Fitting an antibody Fv to a bacterial DUF3617 domain-containing protein

The surface this antibody covers on its target, a bacterial DUF3617 domain-containing protein, spans several strands and the loops and helices beside them. Much of it is rich in methionine, while another part carries charged and polar side chains. All structures here are predicted, and every verdict on binding is computed from them rather than measured.

Target: MKRFIMLLPLVLAACNSGPKVTAENASVEEVSNKVAAAQGSGSFISPGHWDGKVTITNLDMPGMDKMPPEMAKTMKDKMMKGQEFASCVTEADVKSPKAGMFGGDKSCRYDHFTMAGGTIDAKMTCETAGQKRDMTIKGTYSPDSYHTEVTSSGGQAGTMAMTIDAKRAGACTGKEKS

Starting design: VH: QVQLQESGPGLVKPSETLSLTCTVSGFIDFLYAFHWVRQAPGKGLEWLGVIFVKIFIFYNTPFTSRLTISVDTSKNQFSLKLSSVTAADTAVYYCARNFLFGAFHWGQGTLVTVSS VL: EIVLTQSPDFQSVTPKEKVTITCRASQSVGSHLHWYQQKPDQSPKLLIKHVSTLQSGIPSRFSGSGSGTDFTLTINSLEAEDAATYYCQQQLFLFLTFGQGTKLEIK

A model of the two together, with the target as the first chain:
Amino acid sequence: MKRFIMLLPLVLAACNSGPKVTAENASVEEVSNKVAAAQGSGSFISPGHWDGKVTITNLDMPGMDKMPPEMAKTMKDKMMKGQEFASCVTEADVKSPKAGMFGGDKSCRYDHFTMAGGTIDAKMTCETAGQKRDMTIKGTYSPDSYHTEVTSSGGQAGTMAMTIDAKRAGACTGKEKS
Amino acid sequence: QVQLQESGPGLVKPSETLSLTCTVSGFIDFLYAFHWVRQAPGKGLEWLGVIFVKIFIFYNTPFTSRLTISVDTSKNQFSLKLSSVTAADTAVYYCARNFLFGAFHWGQGTLVTVSS
Amino acid sequence: EIVLTQSPDFQSVTPKEKVTITCRASQSVGSHLHWYQQKPDQSPKLLIKHVSTLQSGIPSRFSGSGSGTDFTLTINSLEAEDAATYYCQQQLFLFLTFGQGTKLEIK
């Protein structure tokens, strides 16, 4: 009896099929709704206590070269040190992500958003009061960790790049909020 | 649409500390800068300071000895404390947010009067 | 520290006339100069960004020009609703400076 020869690959595919989102030319709300719907087959990340660090890897803004040397050194030291954070990711946060969760608002539209198979790749264009900006998000994730690289450009307003590294460290303590 | 709302006492006595809080709908975004600006009655706009990515805090030079700006991300709030106030500190105080150099999104403002 | 000096401080203007407001920076700000309108009891409203870029929803009678240290806001045919105080504002990096303001009133 060999009826499962073709089904064994299908079982593995089903066991490895996590949530998927693909969107093009979509509002922040549309993407948020798709992310919520996709998590019917499992979450992208696990709920729990998350520890992370934001590091500014590039900052290029008009007028930075006119900064007093002491101020410039302090800023560079803080960029290299980064900012640690902790958060409690609840079941509700996973199932109903807020529209601004990925750094956008109603002034934004995703040119593309892909989140599947442990990778995220997105580009968003925003316009506020006639000022256009874009943002890219590229990274990897698992139930217990993520790494993302975010770049942002405001044209004449400047550019910034950052990395976000986070790891899940057990159940929420009720004292996280960042 | 992001909303900013200033809150705090409308009356402060001379020599005391003026304390204000700005509540931001949603959460405080690392991509934005948050500012305090004030306007004395019949006077122009005066920038007080900024906090950027929760790390960089800069004050306008006249205020460096009296002003503290802080953030509480657990409450989606950022705050202003101005010590040793006088009648010259009577003003409408605005909180504001912008992306890098983009246009400000302003709160509605709150009047603080410094009077005996 | 960059100081912005506006001229005039106050002007009473007849409807449909052309109004010119100047802003001078104490050192070059390149094209990082913006114009705001503020009506009584309201928060400031952005009119023009980066010297000359008219913001969405702002009437075409408003225009801006200049570079470096000398900038001009022009209202080509004043309307009654343009009675307000106008501010130039610079931002280099995270530092902001406002001009002292120009109050326009309608005769």

Binder residues are marked VH or VL and numbered sequentially along each chain, not by an antibody scheme. Each round makes one or more swaps in the template, the best design so far, and is judged against it.

Round 1. What happens with VH F58T, in CDR-H2?

Result: The variant ranks lower, and the template stays. VH F58 rests against target M71, whereas threonine finds no lasting partner. The binder also shifts, gaining a salt bridge from VH D29 to target R133 but losing contact with target G100 and A157. A small polar side chain probably cannot replace the ring's nonpolar contact with methionine.

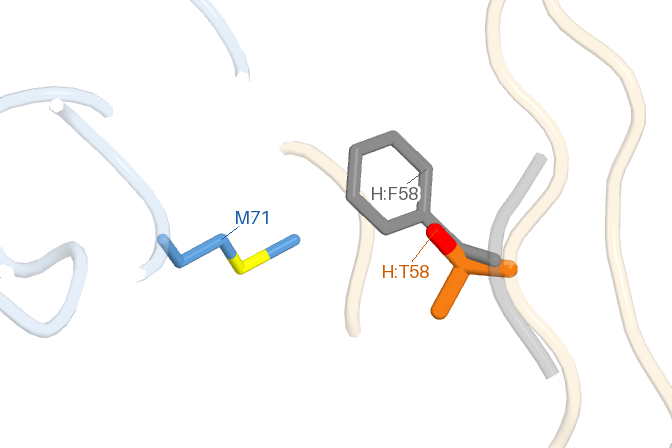
VH F58T beside target M71, with the old side chain gray, the new one orange and target residues blue. Dashes in these pictures mark polar contacts in a single prediction; the text goes by what most predictions agree on, which may be fewer bonds.

Round 2. How do VH Y32F in CDR-H1 and VH R97L in CDR-H3 fare together?

Result: The rank is about the same, so neither is kept. VH Y32 hydrogen-bonds to target D105 and R133, and VH R97 forms a salt bridge with target D105. Neither replacement holds a contact, though VH K54 and F56 gain partners elsewhere. The lost polar bonds may be worth little more than the bonds to water that they displace.

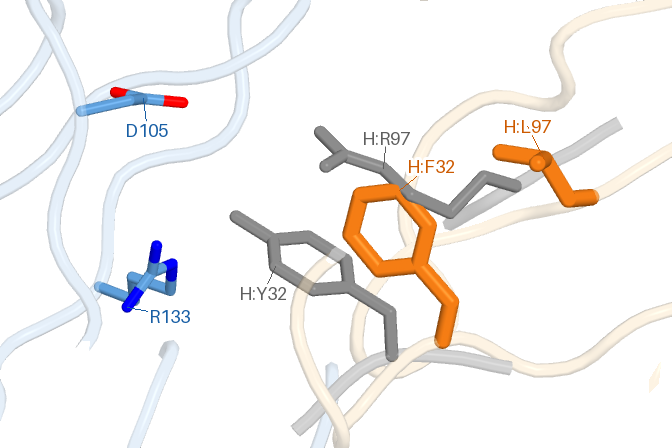
VH Y32F and R97L with target D105 and R133.

Round 3. What does VH F99W do in CDR-H3?

Result: It ranks level with the template and is set aside. Phenylalanine lies against target R133 and S152, and tryptophan retains the contact with R133. The site seems to accept a larger aromatic ring without rewarding it.

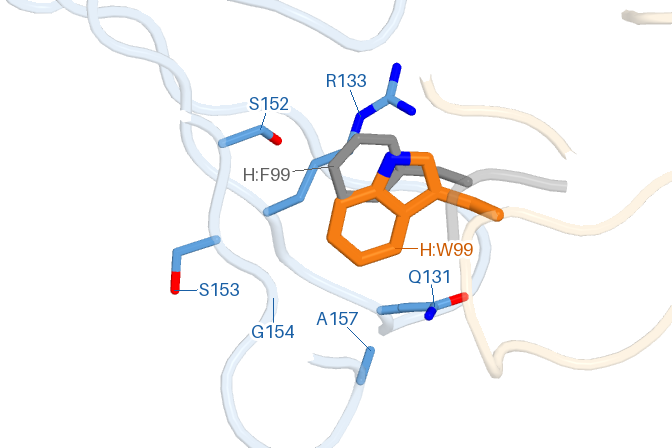
VH F99W among target Q131, R133, S152 and their neighbors.

Round 4. And VH F99R, at the same position?

Result: This variant ranks far lower and is dropped. It cannot be placed reliably on the target, so its contacts are unknown. A plausible cause is that arginine brings a positive charge up to target R133, where either neutral ring is accommodated.

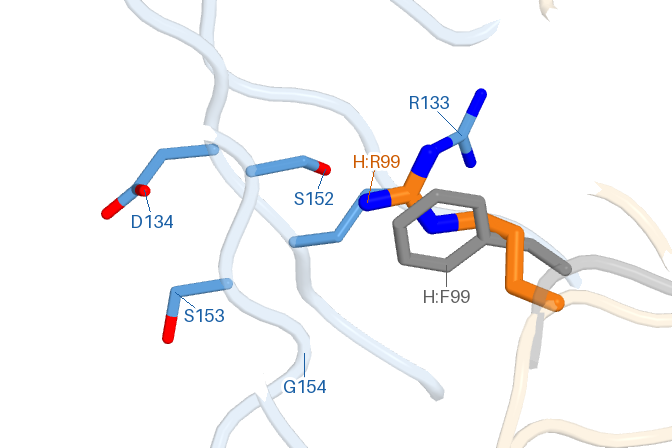
VH F99R, laid onto the earlier design's pose, near target R133, D134 and S152.

Round 5. What follows from VH I55P and F56H in CDR-H2?

Result: The pair ranks lower, leaving the template in place. VH I55 ordinarily touches target K78 and Q83, while VH F56 nestles among target I56, M75, K78 and M79. The variant's pose is uncertain. Proline may distort the loop, and histidine may be too polar for this patch, but their effects cannot be separated.

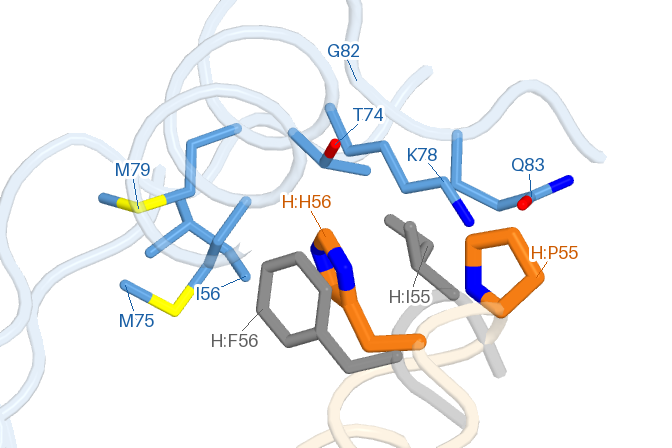
VH I55P and F56H, laid onto the earlier design's pose, near target I56, M75, K78, M79 and Q83.

Round 6. Where do VH L31V and Y32K, both in CDR-H1, leave the design?

Result: It ranks lower, and both swaps are discarded. Leucine leans on target M160, but the shorter valine only grazes target M135. Lysine trades tyrosine's hydrogen bonds for a salt bridge with target D105. Lost nonpolar packing could be responsible, as could a positive charge near target R133.

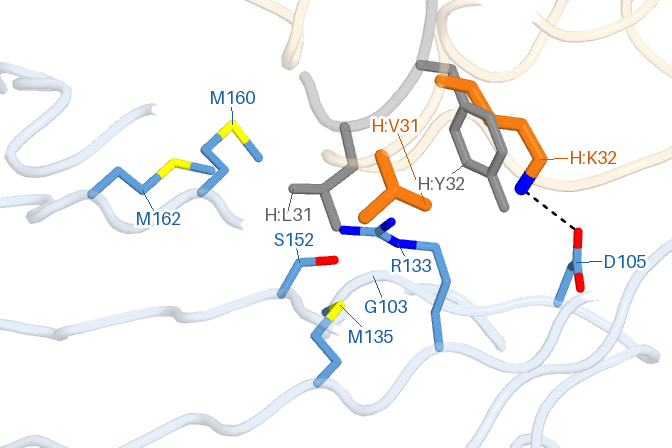
VH L31V and Y32K with target D105, R133, M135, M160 and nearby residues.

Round 7. How does the design respond to VL H50Q in CDR-L2?

Result: Its rank hardly moves, and histidine stays. The ring contacts target Q156, while glutamine has no consistent partner, which suggests that this contact contributes little.

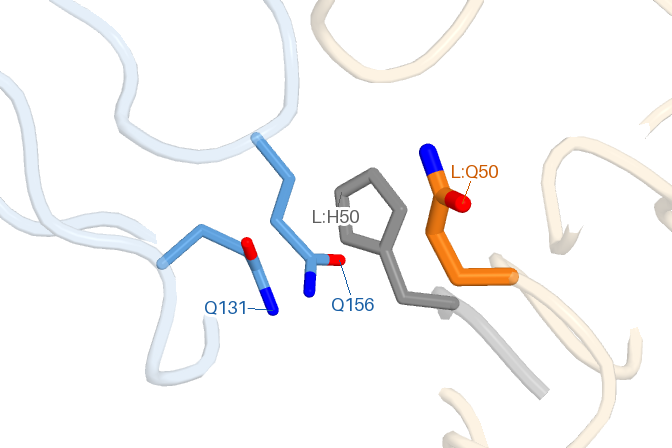
VL H50Q near target Q131 and Q156.

Round 8. What comes of pairing VH L100F in CDR-H3 with VL L92Y in CDR-L3?

Result: Together they rank far lower and are rejected. In the template, VH L100 brushes target A157, G158 and T159, and VL L92 sits against target G63. No dependable pose emerges for the variant. Either ring might crowd the target's backbone, but this round cannot say which.

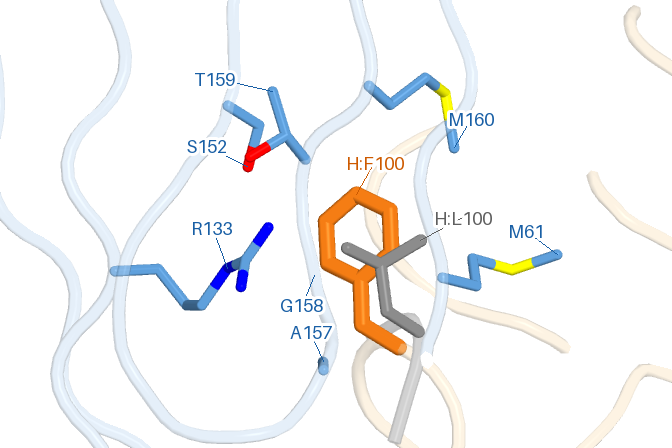
VH L100F among target M61, A157, G158, T159 and their neighbors.

Round 9. What is the effect of VL S28E in CDR-L1?

Result: The two designs rank about equally, so serine remains. Its glancing contact with target K66 becomes a hydrogen bond involving the backbone. Glutamate and lisine carry opposite charges, but no salt bridge appears, and the new bond brings no evident benefit.

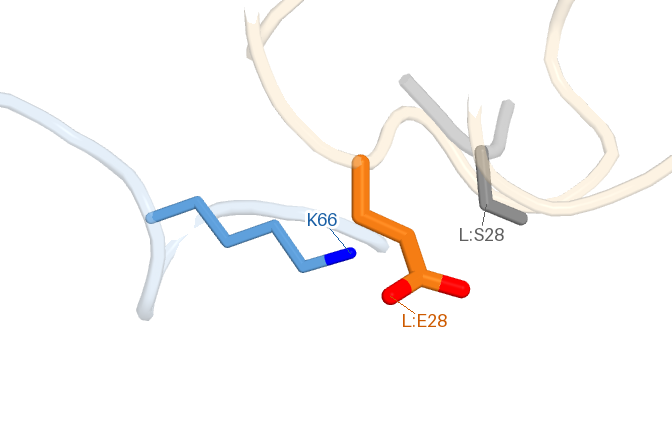
VL S28E beside target K66.

Round 10. How does VL L92W fare in CDR-L3?

Result: It roughly ties with the template and is not adopted. Where leucine meets target G63, tryptophan spreads over target K66, M67, P68 and M71. The binder moves, however, separating VL H32 from target P62 and VL F93 from target M67, so gains and losses may cancel. Bulk alone at VL 92 thus seems an unlikely explanation for round 8.

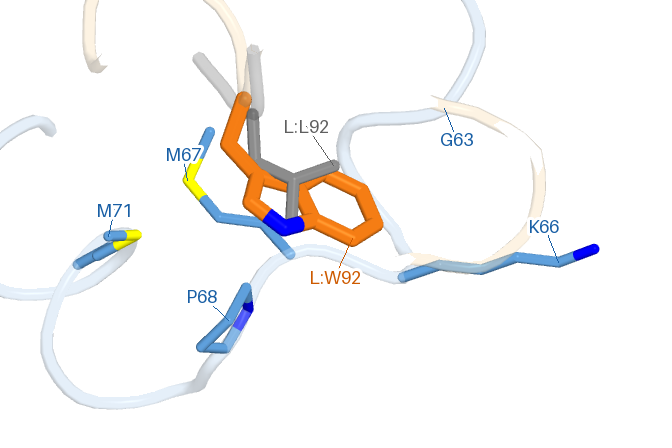
VL L92W, with the old binder laid onto the new pose, near target G63, K66, M67, P68 and M71.

Round 11. What about VL V51A in CDR-L2 together with VL L94F in CDR-L3?

Result: The variant ranks higher and becomes the template, carrying both swaps forward. VL 51 has no lasting target contact before or after. At VL 94, leucine's packing against target M61 gives way to light contact with target L59, M61 and M75. Elsewhere, VH D29 gains a salt bridge with target R133, and VH K54 a hydrogen bond to the backbone of target S178. The local contacts do not explain the gain, and neither swap can take sole credit.

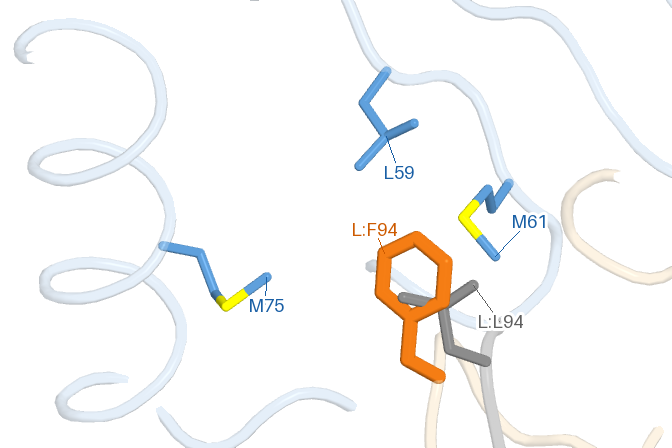
VL L94F with target L59, M61 and M75.

Round 12. What does VH F101Q do in CDR-H3?

Result: Glutamine ranks higher and joins the template. Like phenylalanine, it lies against target M61 and A157 and keeps a backbone-to-backbone hydrogen bond with the latter. In place of the ring's packing against target P62, it hydrogen-bonds to that residue's backbone. The amide probably suits this spot by satisfying a polar group while preserving nearby packing, though new contacts at VH F27 and D29 may also help.

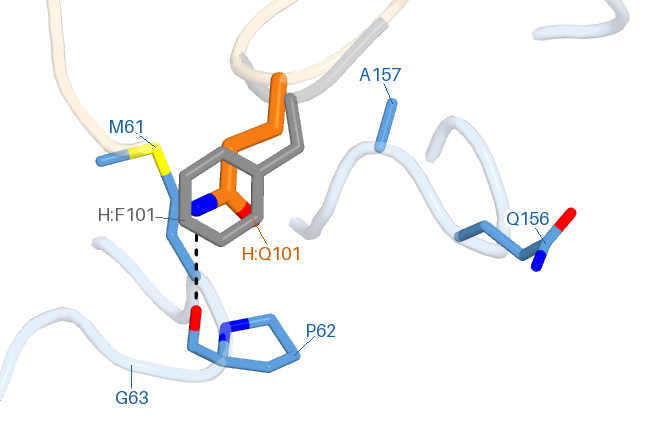
VH F101Q among target M61, P62, G63, Q156 and A157.

Round 13. How do VL K49Y in the framework and VL F93E in CDR-L3 compare with the template?

Result: The ranking is essentially unchanged, and neither is retained. Tyrosine reproduces lysine's contact with target Q131 and its hydrogen bond to the backbone of target G130. Glutamate gives up the ring's packing against target M64, M67, P68 and M71. That packing may be dispensable, or offset by new contacts such as VH F52 with target M61.

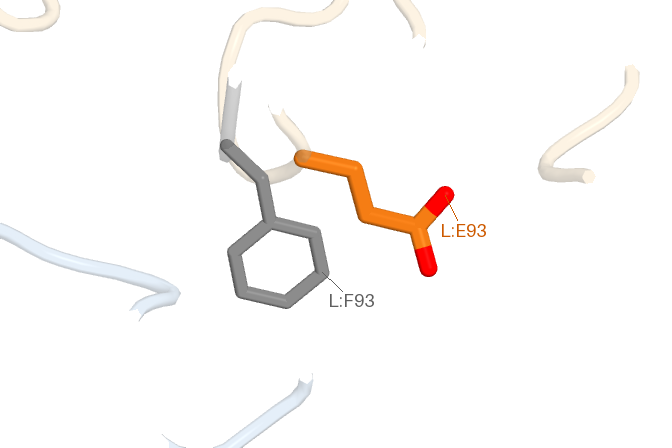
VL F93E, with the old binder laid onto the new pose and no target residue close enough to draw.

Round 14. What happens with VH L100G in CDR-H3?

Result: The design ranks far lower, so leucine stays. In the current template it fits against target L59, M61, G158, T159 and M160, whereas glycine only skims target M61 and A157. Removing the side chain likely leaves a gap and loosens the loop.

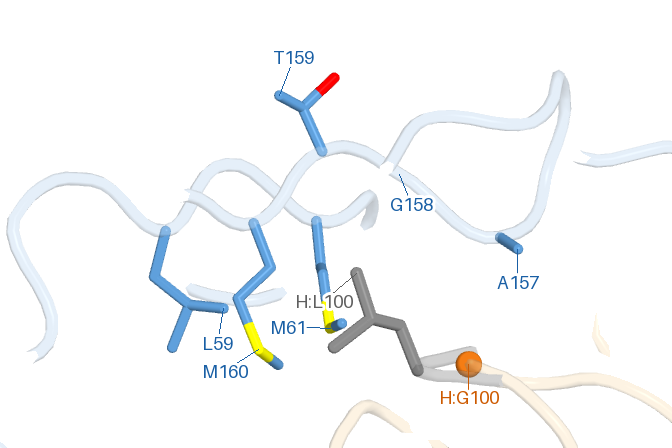
VH L100G with target L59, M61 and A157 through M160.

Round 15. Where does VH F104I, also in CDR-H3, place the design?

Result: It ranks alongside the template, which stands. Phenylalanine only just reaches target Q131, and isoleucine makes no persistent contact. The position appears peripheral to the interface.

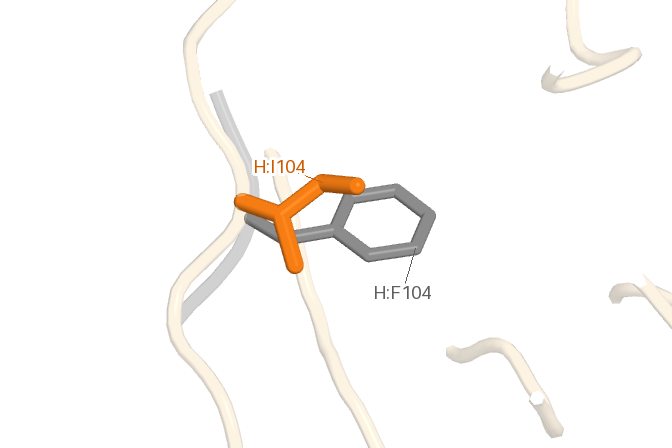
VH F104I, with no target residue near enough to be shown.

Round 16. What comes of VL F95L in CDR-L3?

Result: This swap ranks higher and is kept. Phenylalanine merely grazes target M71, while leucine settles against it. VH F58 also gains contact with target M75, and VL F94 with target M61, although VL F93 leaves target M71. The smaller side chain may let its neighbors fit the methionines more closely.

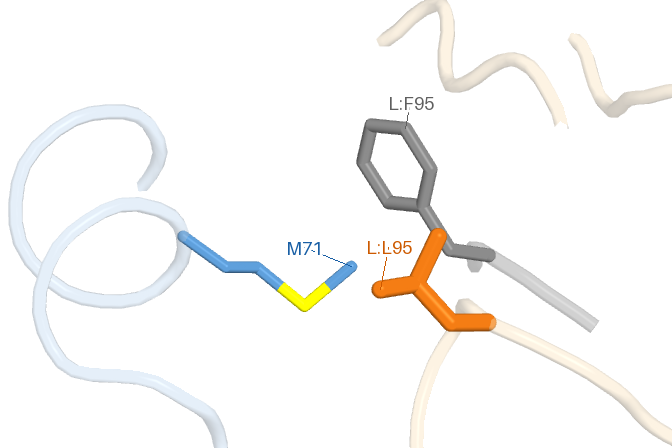
VL F95L beside target M71.

The best design overall comes from round 16 and carries VH F101Q with VL V51A, L94F and F95L. It ranks far higher than the starting design, and its interface is predicted with confidence.

Final design: VH: QVQLQESGPGLVKPSETLSLTCTVSGFIDFLYAFHWVRQAPGKGLEWLGVIFVKIFIFYNTPFTSRLTISVDTSKNQFSLKLSSVTAADTAVYYCARNFLQGAFHWGQGTLVTVSS VL: EIVLTQSPDFQSVTPKEKVTITCRASQSVGSHLHWYQQKPDQSPKLLIKHASTLQSGIPSRFSGSGSGTDFTLTINSLEAEDAATYYCQQQLFFLLTFGQGTKLEIK

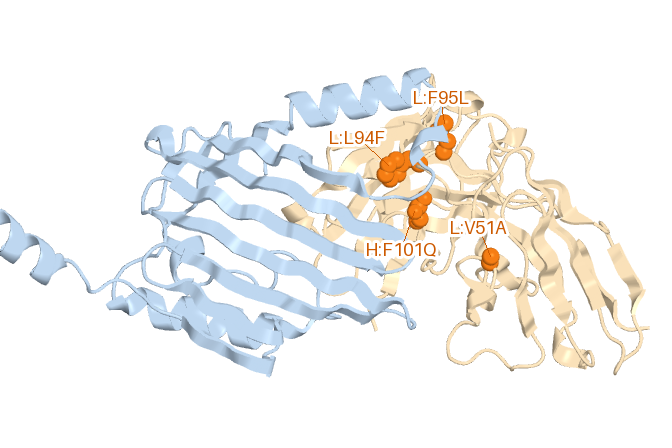
The whole final complex, with the target pale blue, the binder pale orange and the side chains that differ from the start as orange spheres.

The predictions favor a binder that fits CDR-H3 closely to the target and covers the methionines with nonpolar side chains. VH 99 suits a neutral aromatic ring beside target R133, VH 100 a leucine against target L59, M61 and G158, and VH 101 a glutamine that reaches the backbone of target P62. Target M71 favors phenylalanine at VH 58 and leucine at VL 95. Paired swaps also support keeping VH L31 with Y32, VH I55 with F56, and VL A51 with F94, without showing which member matters.

Predicted binding is less sensitive to the swaps tried at VL 28, VL 50 and VH 104, and it survives the loss of the polar bonds to target D105. The changes to avoid are a positive charge at VH 99, a much smaller side chain at VH 58 or VH 100, and the combinations VH I55P with F56H, VH L31V with Y32K, and VH L100F with VL L92Y.